Client: The target is the Mor transcription activator domain-containing protein from Comamonas: MTKEKRQQLADAAILVLVEQFGHSVAKHLVNALGRPEVVAAFPRVLATQHAQQLHAEGLSPRDASYRIAELTGMSVRNARRYADAAGQAEST

The starting nanobody, numbered sequentially along its chain, is: QVQLVESGGGSVQAGGSLRLSCAASGYTYGDALMAWFRQAPGKGDERVAVILTSVGVTNYADSVKGRFTISQDNAKNTVYLQMNSLKPEDTALYYCASRRLLSGLGRYTNWGQGTQVTVSS

Here is the predicted structure of the unmutated complex.
Amino acid sequence: MTKEKRQQLADAAILVLVEQFGHSVAKHLVNALGRPEVVAAFPRVLATQHAQQLHAEGLSPRDASYRIAELTGMSVRNARRYADAAGQAEST
Amino acid sequence: QVQLVESGGGSVQAGGSLRLSCAASGYTYGDALMAWFRQAPGKGDERVAVILTSVGVTNYADSVKGRFTISQDNAKNTVYLQMNSLKPEDTALYYCASRRLLSGLGRYTNWGQGTQVTVSS
Repeated sequence: MTKEKRQQLADAAILVLVEQFGHSVAKHLVNALGRPEVVAAFPRVLATQHAQQLHAEGLSPRDASYRIAELTGMSVRNARRYADAAGQAEST
Repeated sequence: QVQLVESGGGSVQAGGSLRLSCAASGYTYGDALMAWFRQAPGKGDERVAVILTSVGVTNYADSVKGRFTISQDNAKNTVYLQMNSLKPEDTALYYCASRRLLSGLGRYTNWGQGTQVTVSS
């Protein structure tokens, strides 16, 4: 199985866990399952979903980036990419 | 190939209890999701309970929280739905579904035929 396919499967699994169990439980499940590809992908998937929510709530990309960084542990600069992307997804 | 067979449906009076079983055959389990769905007349499908079988963590629809319990017996490859304090609005065809967590699919891939539950007032 390719690295790209493993990443796709991990991302899909995280979305399923969040959908079926919610963010808080999904975080614990990701760690309990102990699959490196899922553990590594969780912050990115969480950041994408949270950015979409914060954008819908009216937060600026700047303010959203700080919230995303706090939630995921990533840098504010890295979190800003997710906040900006959420605004672009709605501009169609 | 996973096959799922439900049993335990029937008719009960409101306030009563039933226990549904979903027996799985073929290769299953590991990092699998097993769920119970129901379809009432004139309504869409509702997922009422789910379990991640490798860890045993569960979740429920708000309409059944506190009344229904999903559980598993891994030695028998079987998932159960204990339904207590049944109400007429719980009347539905109940069916189980499964998927592997790492299938890459956004949908359940295996479905049972269903077992009817009828709750009279």

Consultant: Every structure here, and every gain or loss in affinity, is a computed estimate rather than a measurement.

Client: The first step mutates binder asparagine 59 to tyrosine, in CDR2. What happens?

Consultant: It is expected to reduce affinity. A small amide becomes a large aromatic ring, but neither design has a reliable placement on the target, so contacts cannot explain the result. The starting design remains the current lead.

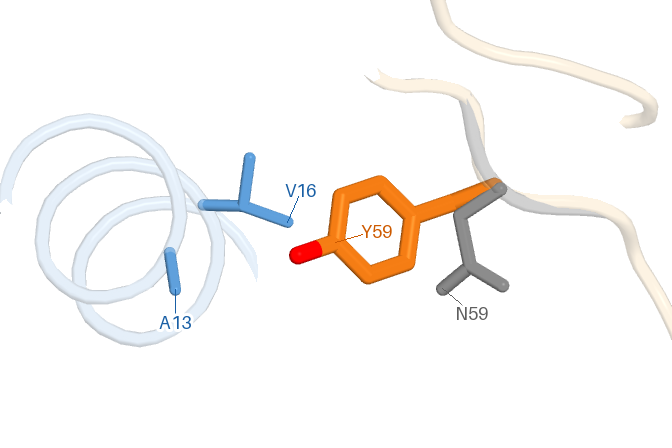
Asparagine 59 to tyrosine near target Ala13 and Val16, with the old binder overlaid on the new pose (old side chain gray, new orange, target residues blue). In every panel, a dashed line is a polar contact in that particular model; the text goes by what most predictions agree on, which may be fewer bonds.

Client: What about aspartate 31 to asparagine in CDR1, with serine 103 to asparagine in CDR3?

Consultant: The pair is expected to reduce affinity. One mutation removes a negative charge and the other enlarges a polar side chain. The pose stays uncertain, and their effects cannot be separated.

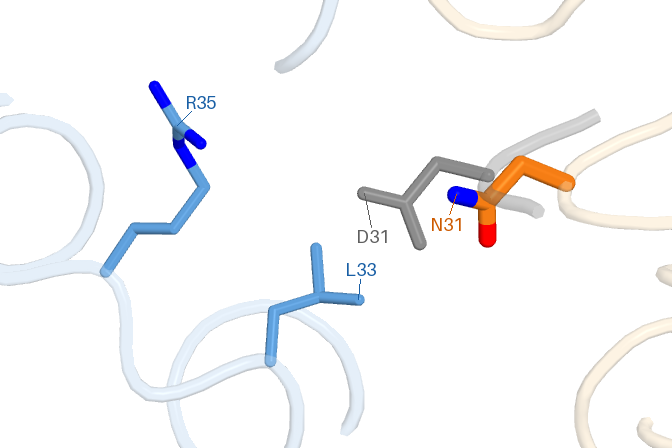
Aspartate 31 to asparagine, with target Leu33 and Arg35.

Client: And leucine 52 to valine, in CDR2?

Consultant: Reduced affinity is expected. Valine is hydrophobic like leucine but has less reach. Without a dependable pose, I cannot tie that to a lost contact.

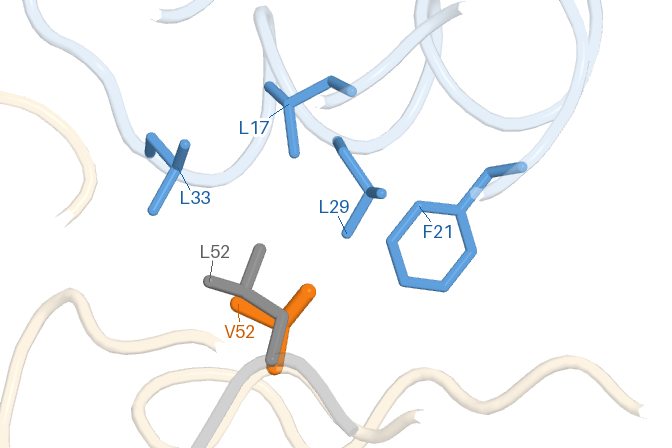
Leucine 52 to valine, with target Leu17, Phe21, Leu29 and Leu33.

Client: How does valine 50 to leucine fare, in the same loop?

Consultant: This mutation is expected to reduce affinity too. It lengthens a hydrophobic side chain, but the binder's placement remains too uncertain to suggest a cause.

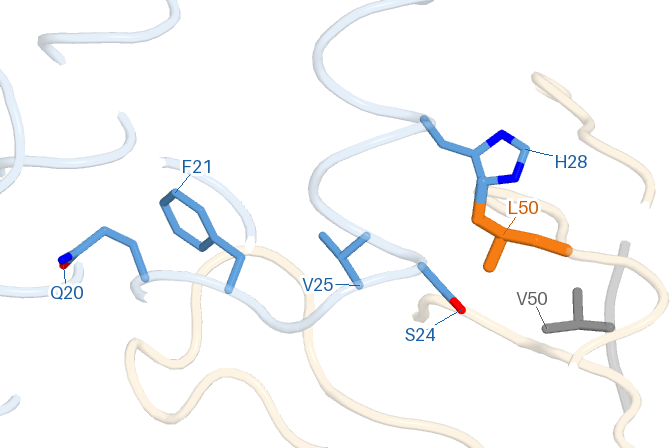
Valine 50 to leucine, with target Gln20, Phe21 and Val25.

Client: Next come leucine 101 to glutamate and glycine 104 to aspartate, both in CDR3.

Consultant: Together they are expected to reduce affinity. Both add negative charge, which is costly to bury, though there is no trustworthy pose to support that explanation.

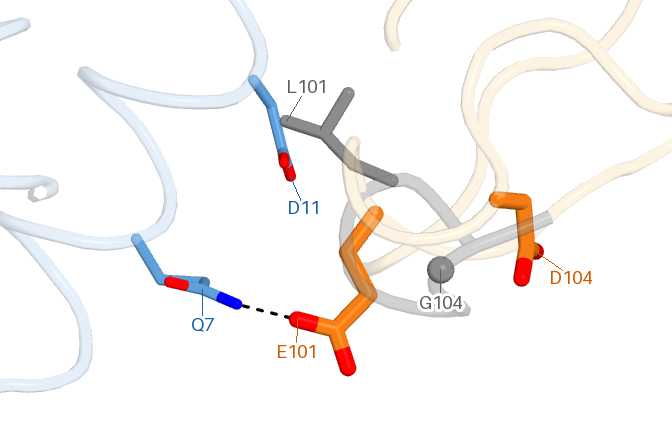
Leucine 101 to glutamate and glycine 104 to aspartate near target Gln7 and Asp11, with the old binder overlaid on the new pose.

Client: What of valine 55 to threonine with asparagine 59 to proline, in CDR2?

Consultant: The expected effect is reduced affinity. Threonine adds a hydroxyl, while proline restricts the backbone and removes a hydrogen-bond donor. The pose is still unresolved, leaving the cause open, and the starting design stays.

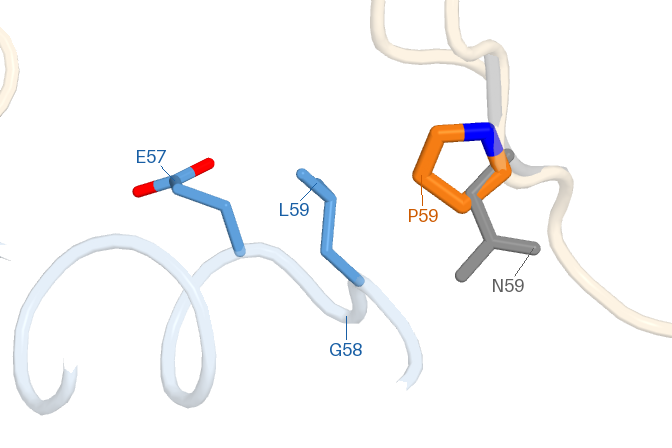
Asparagine 59 to proline near target Glu57, Gly58 and Leu59, with the old binder overlaid on the new pose.

Client: What does glycine 106 to leucine do, in CDR3?

Consultant: It is expected to enhance affinity. The binder now takes a credible pose, with Leu106 resting against the target's helical residues Ala12 and Leu15. Glycine has no side chain to cover this nonpolar patch, so leucine plausibly gives the loop a hydrophobic anchor. This design becomes the current lead.

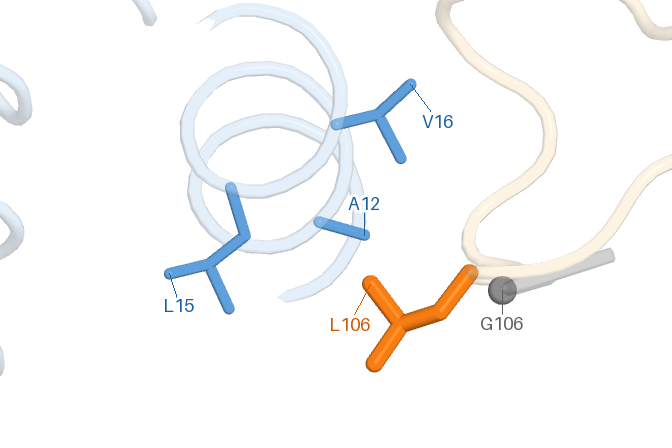
Glycine 106 to leucine, with target Ala12, Leu15 and Val16.

Client: From there, what about isoleucine 51 to tyrosine and leucine 52 to phenylalanine, in CDR2?

Consultant: They are expected to reduce affinity greatly. In the current lead, Ile51 only grazes target Phe21, while Leu52 sits against target Phe21 and Leu29. With both rings added, the pose becomes unreliable. Crowding is a possible reason, but either mutation could be responsible.

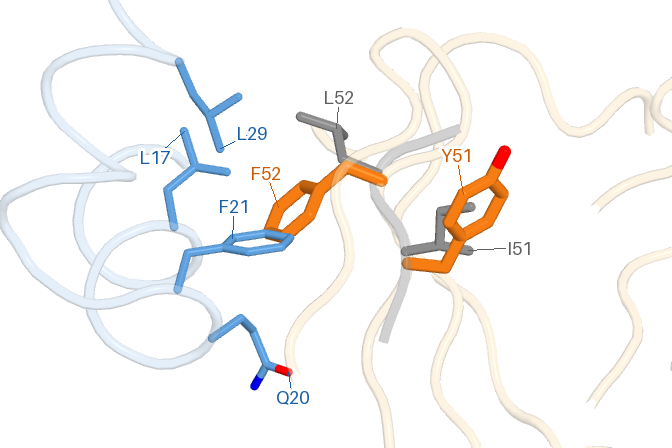
Isoleucine 51 to tyrosine and leucine 52 to phenylalanine, overlaid on the earlier pose near target Leu17, Gln20, Phe21 and Leu29.

Client: And aspartate 31 to phenylalanine in CDR1, with valine 55 to glycine in CDR2?

Consultant: A large reduction in affinity is expected. Binder Asp31 forms a salt bridge with Arg35 in a target loop, and binder Val55 lightly brushes target Leu29. The variant has no settled placement. Phenylalanine cannot supply the salt bridge and glycine may loosen CDR2, so both could contribute.

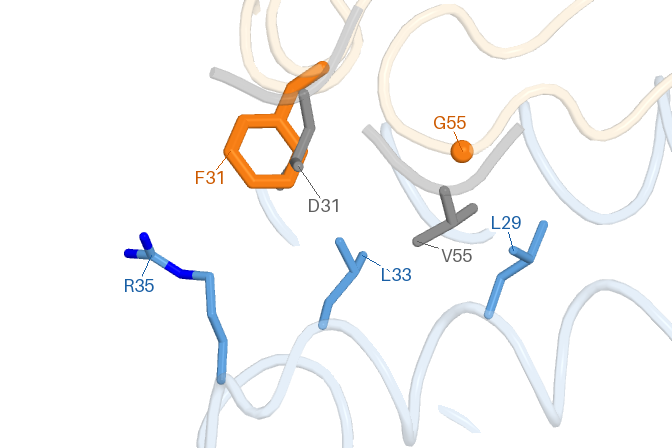
Aspartate 31 to phenylalanine and valine 55 to glycine, with target Leu29, Leu33 and Arg35.

Client: What follows from leucine 106 to lysine, in CDR3?

Consultant: That is expected to reduce affinity. Leucine covers target Ala12 and Leu15, whereas lysine finds no consistent partner. Its charged tip probably suits this nonpolar patch poorly, so the current lead keeps Leu106.

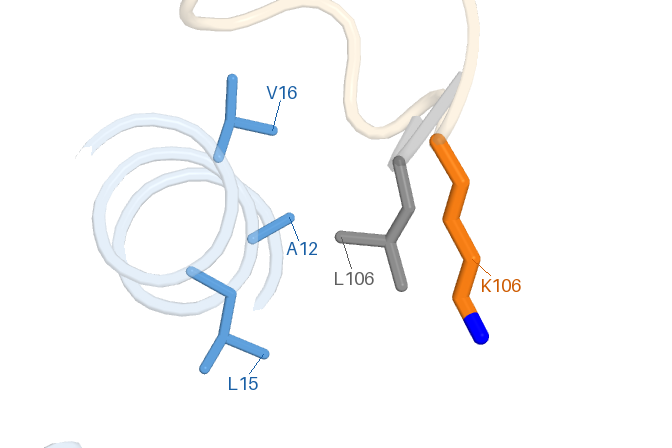
Leucine 106 to lysine, with target Ala12, Leu15 and Val16.

Client: The next step combines leucine 102 to phenylalanine and glycine 104 to leucine, in CDR3.

Consultant: The combination is expected to enhance affinity. Leu102 lies against target Arg35, and Phe102 keeps that contact while reaching target Ala13 and Val38. Gly104 only skims target Leu9 and Ala12, whereas Leu104 meets target Lys5, Gln8 and Leu9.

Elsewhere, binder Val55 settles against target Leu29 and binder Leu101 gains target Leu33, although Leu106 loses target Leu15. Broader nonpolar coverage may explain the gain, but this step isolates neither mutation. Both enter the current lead.

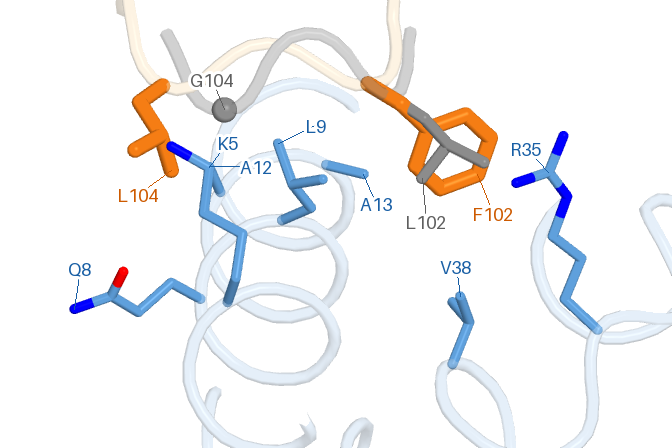
Leucine 102 to phenylalanine and glycine 104 to leucine, with target Lys5, Gln8, Leu9, Ala13, Arg35 and Val38.

Client: What about the binder's own leucine 33 to tyrosine, in CDR1?

Consultant: It is expected to reduce affinity sharply. The leucine nestles against target Phe21, and with tyrosine the binder can no longer be placed reliably. A larger ring with a polar hydroxyl may fit poorly in that hydrophobic space.

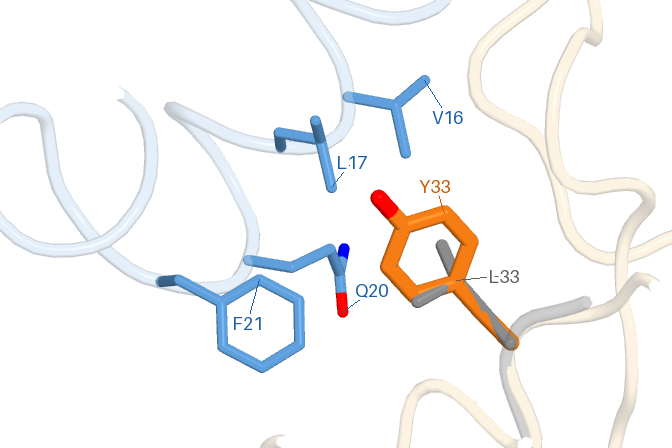
Binder leucine 33 to tyrosine, overlaid on the earlier pose near target Val16, Leu17, Gln20 and Phe21.

Client: And arginine 99 to phenylalanine, in CDR3?

Consultant: Greatly reduced affinity is expected. Arg99 leans on target Val16, and the variant loses its defined pose. Although valine is a hydrophobic partner, a rigid ring may be unable to follow the path of arginine's flexible chain. That contact alone does not explain so large a loss.

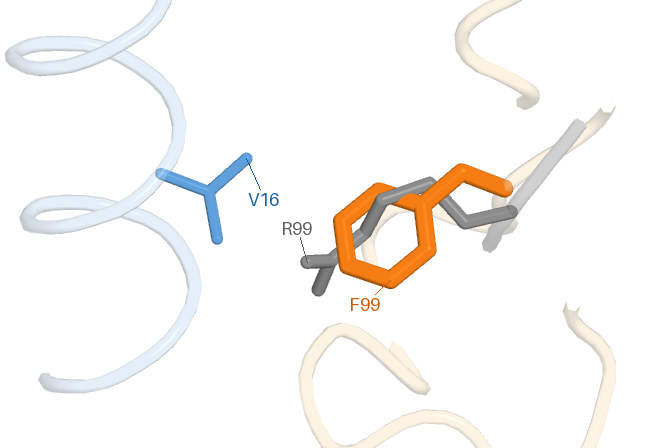
Arginine 99 to phenylalanine, overlaid on the earlier pose near target Val16.

Client: How about valine 50 to serine in CDR2, with leucine 106 to isoleucine in CDR3?

Consultant: This pair is expected to reduce affinity substantially. In the current lead, Val50 contacts target Phe21 and Leu106 contacts target Ala12; the variant's placement is uncertain. Serine puts a polar group at a hydrophobic contact, while isoleucine branches closer to the backbone than leucine. Either could disturb the fit.

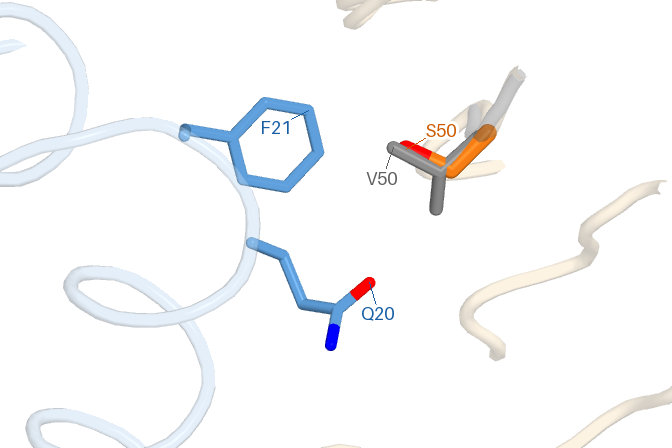
Valine 50 to serine, overlaid on the earlier pose near target Gln20 and Phe21.

Client: What happens with serine 103 to asparagine and leucine 104 to glycine, in CDR3?

Consultant: Enhanced affinity is expected. Ser103 brushes target Leu9 and Ala12, while Asn103 only grazes Leu9. Restoring Gly104 gives up leucine's packing against target Lys5, Gln8 and Leu9, but its backbone now hydrogen-bonds to Gln8. Binder Leu106 also regains target Leu15.

The loop may sit more comfortably this way, although the credit cannot be divided between the mutations. Both carry forward into the current lead.

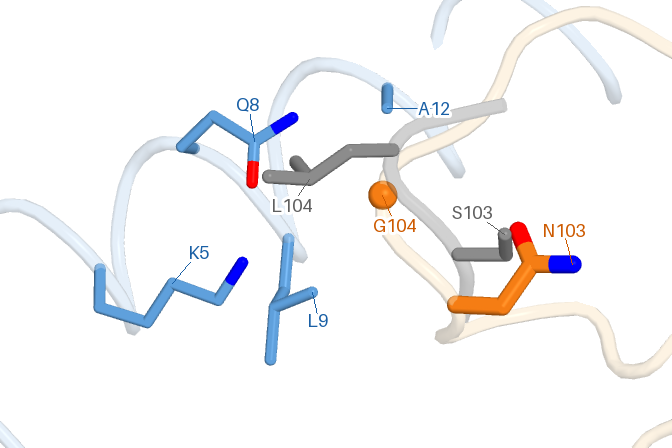
Serine 103 to asparagine and leucine 104 to glycine, with target Lys5, Gln8, Leu9 and Ala12.

Client: Next are serine 54 to threonine in CDR2 and leucine 106 to proline in CDR3.

Consultant: These are expected to reduce affinity. Position 54 makes only glancing contact with target Leu33 either way. Pro106 has no stable contact to replace leucine's with target Ala12 and Leu15, and the bond from binder Gly104 to target Gln8 disappears. That suggests proline reshapes the loop, though its effect is not isolated.

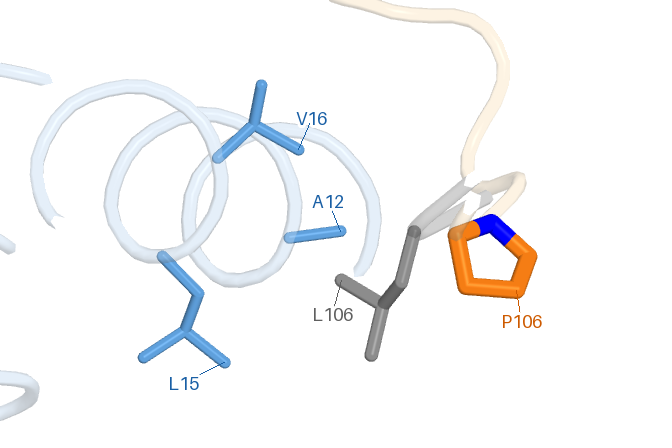
Leucine 106 to proline, with target Ala12, Leu15 and Val16.

Client: What does phenylalanine 102 to histidine do, in CDR3?

Consultant: It is expected to reduce affinity greatly. Histidine stays against target Arg35 but loses target Ala13 and Val38. Binder Asp31 also loses its salt bridge to Arg35, and binder Val55 its packing against target Leu29. The larger, less polar phenylalanine ring seems to fill this site and help hold other contacts in place.

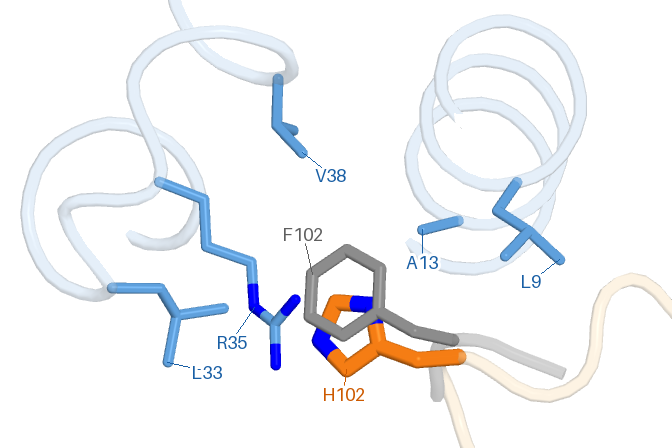
Phenylalanine 102 to histidine, with target Ala13, Arg35 and Val38.

Client: And asparagine 59 to lysine in CDR2, with tyrosine 108 to glutamine in CDR3?

Consultant: A steep reduction in affinity is expected. Asn59 hydrogen-bonds to the backbone of target Gln20 and rests against target Phe21, while Tyr108 both hydrogen-bonds to Gln20 and lies against it. The variant has no dependable pose. Disrupting this polar network is a likely cause, with each mutation's share unknown.

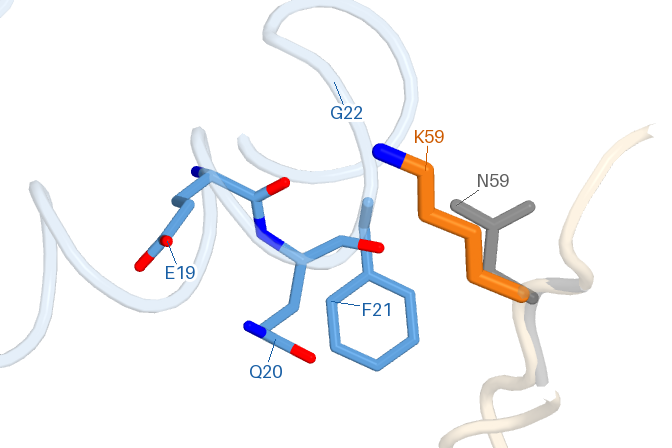
Asparagine 59 to lysine, overlaid on the earlier pose near target Glu19, Gln20, Phe21 and Gly22.

Client: Which design comes out best overall?

Consultant: The one carrying leucine 102 to phenylalanine, serine 103 to asparagine and glycine 106 to leucine. Together these are expected to enhance affinity greatly over the start, and the interface is predicted with moderate confidence.

Its sequence is: QVQLVESGGGSVQAGGSLRLSCAASGYTYGDALMAWFRQAPGKGDERVAVILTSVGVTNYADSVKGRFTISQDNAKNTVYLQMNSLKPEDTALYYCASRRLFNGLLRYTNWGQGTQVTVSS

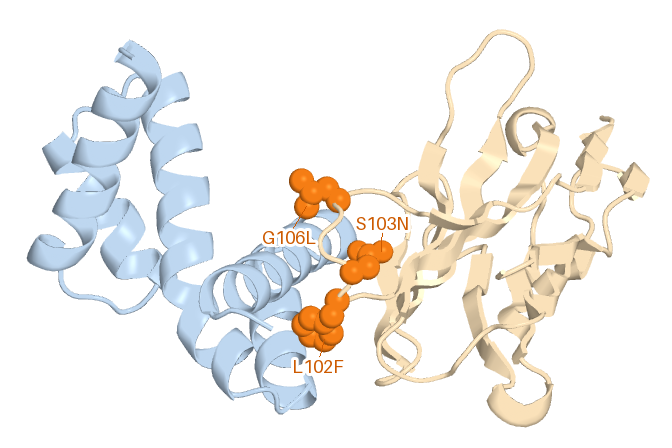
The whole final complex, with the target pale blue, the binder pale orange and side chains that differ from the start as orange spheres.

Client: So what does this target want from a binder?

Consultant: The predictions favor well-fitted hydrophobic side chains over its helices. In CDR3, that means Leu106 on target Ala12 and Leu15, Phe102 on target Ala13, Arg35 and Val38, and Leu101 on target Ala13, Leu17 and Leu33. Arginine is preferred to phenylalanine at position 99, beside target Val16. Around target Phe21 and Leu29, they favor keeping the binder's aliphatic Leu33, Val50, Leu52, Val55 and Val57.

They also favor specific polar partners on the binder: acidic Asp31 for target Arg35, the Gly104 backbone for target Gln8, and hydrogen bonds from Asn59, Tyr108 and framework Arg47 to target Gln20.

On single mutations, the predictions argue against lysine at binder position 106, histidine at 102, tyrosine at 33 or 59, leucine at 50 and valine at 52. Paired mutations add less certain warnings against proline at 106, acids at 101 and 104, bulky rings at 51 and 52, and removing the partners of target Arg35 or Gln20.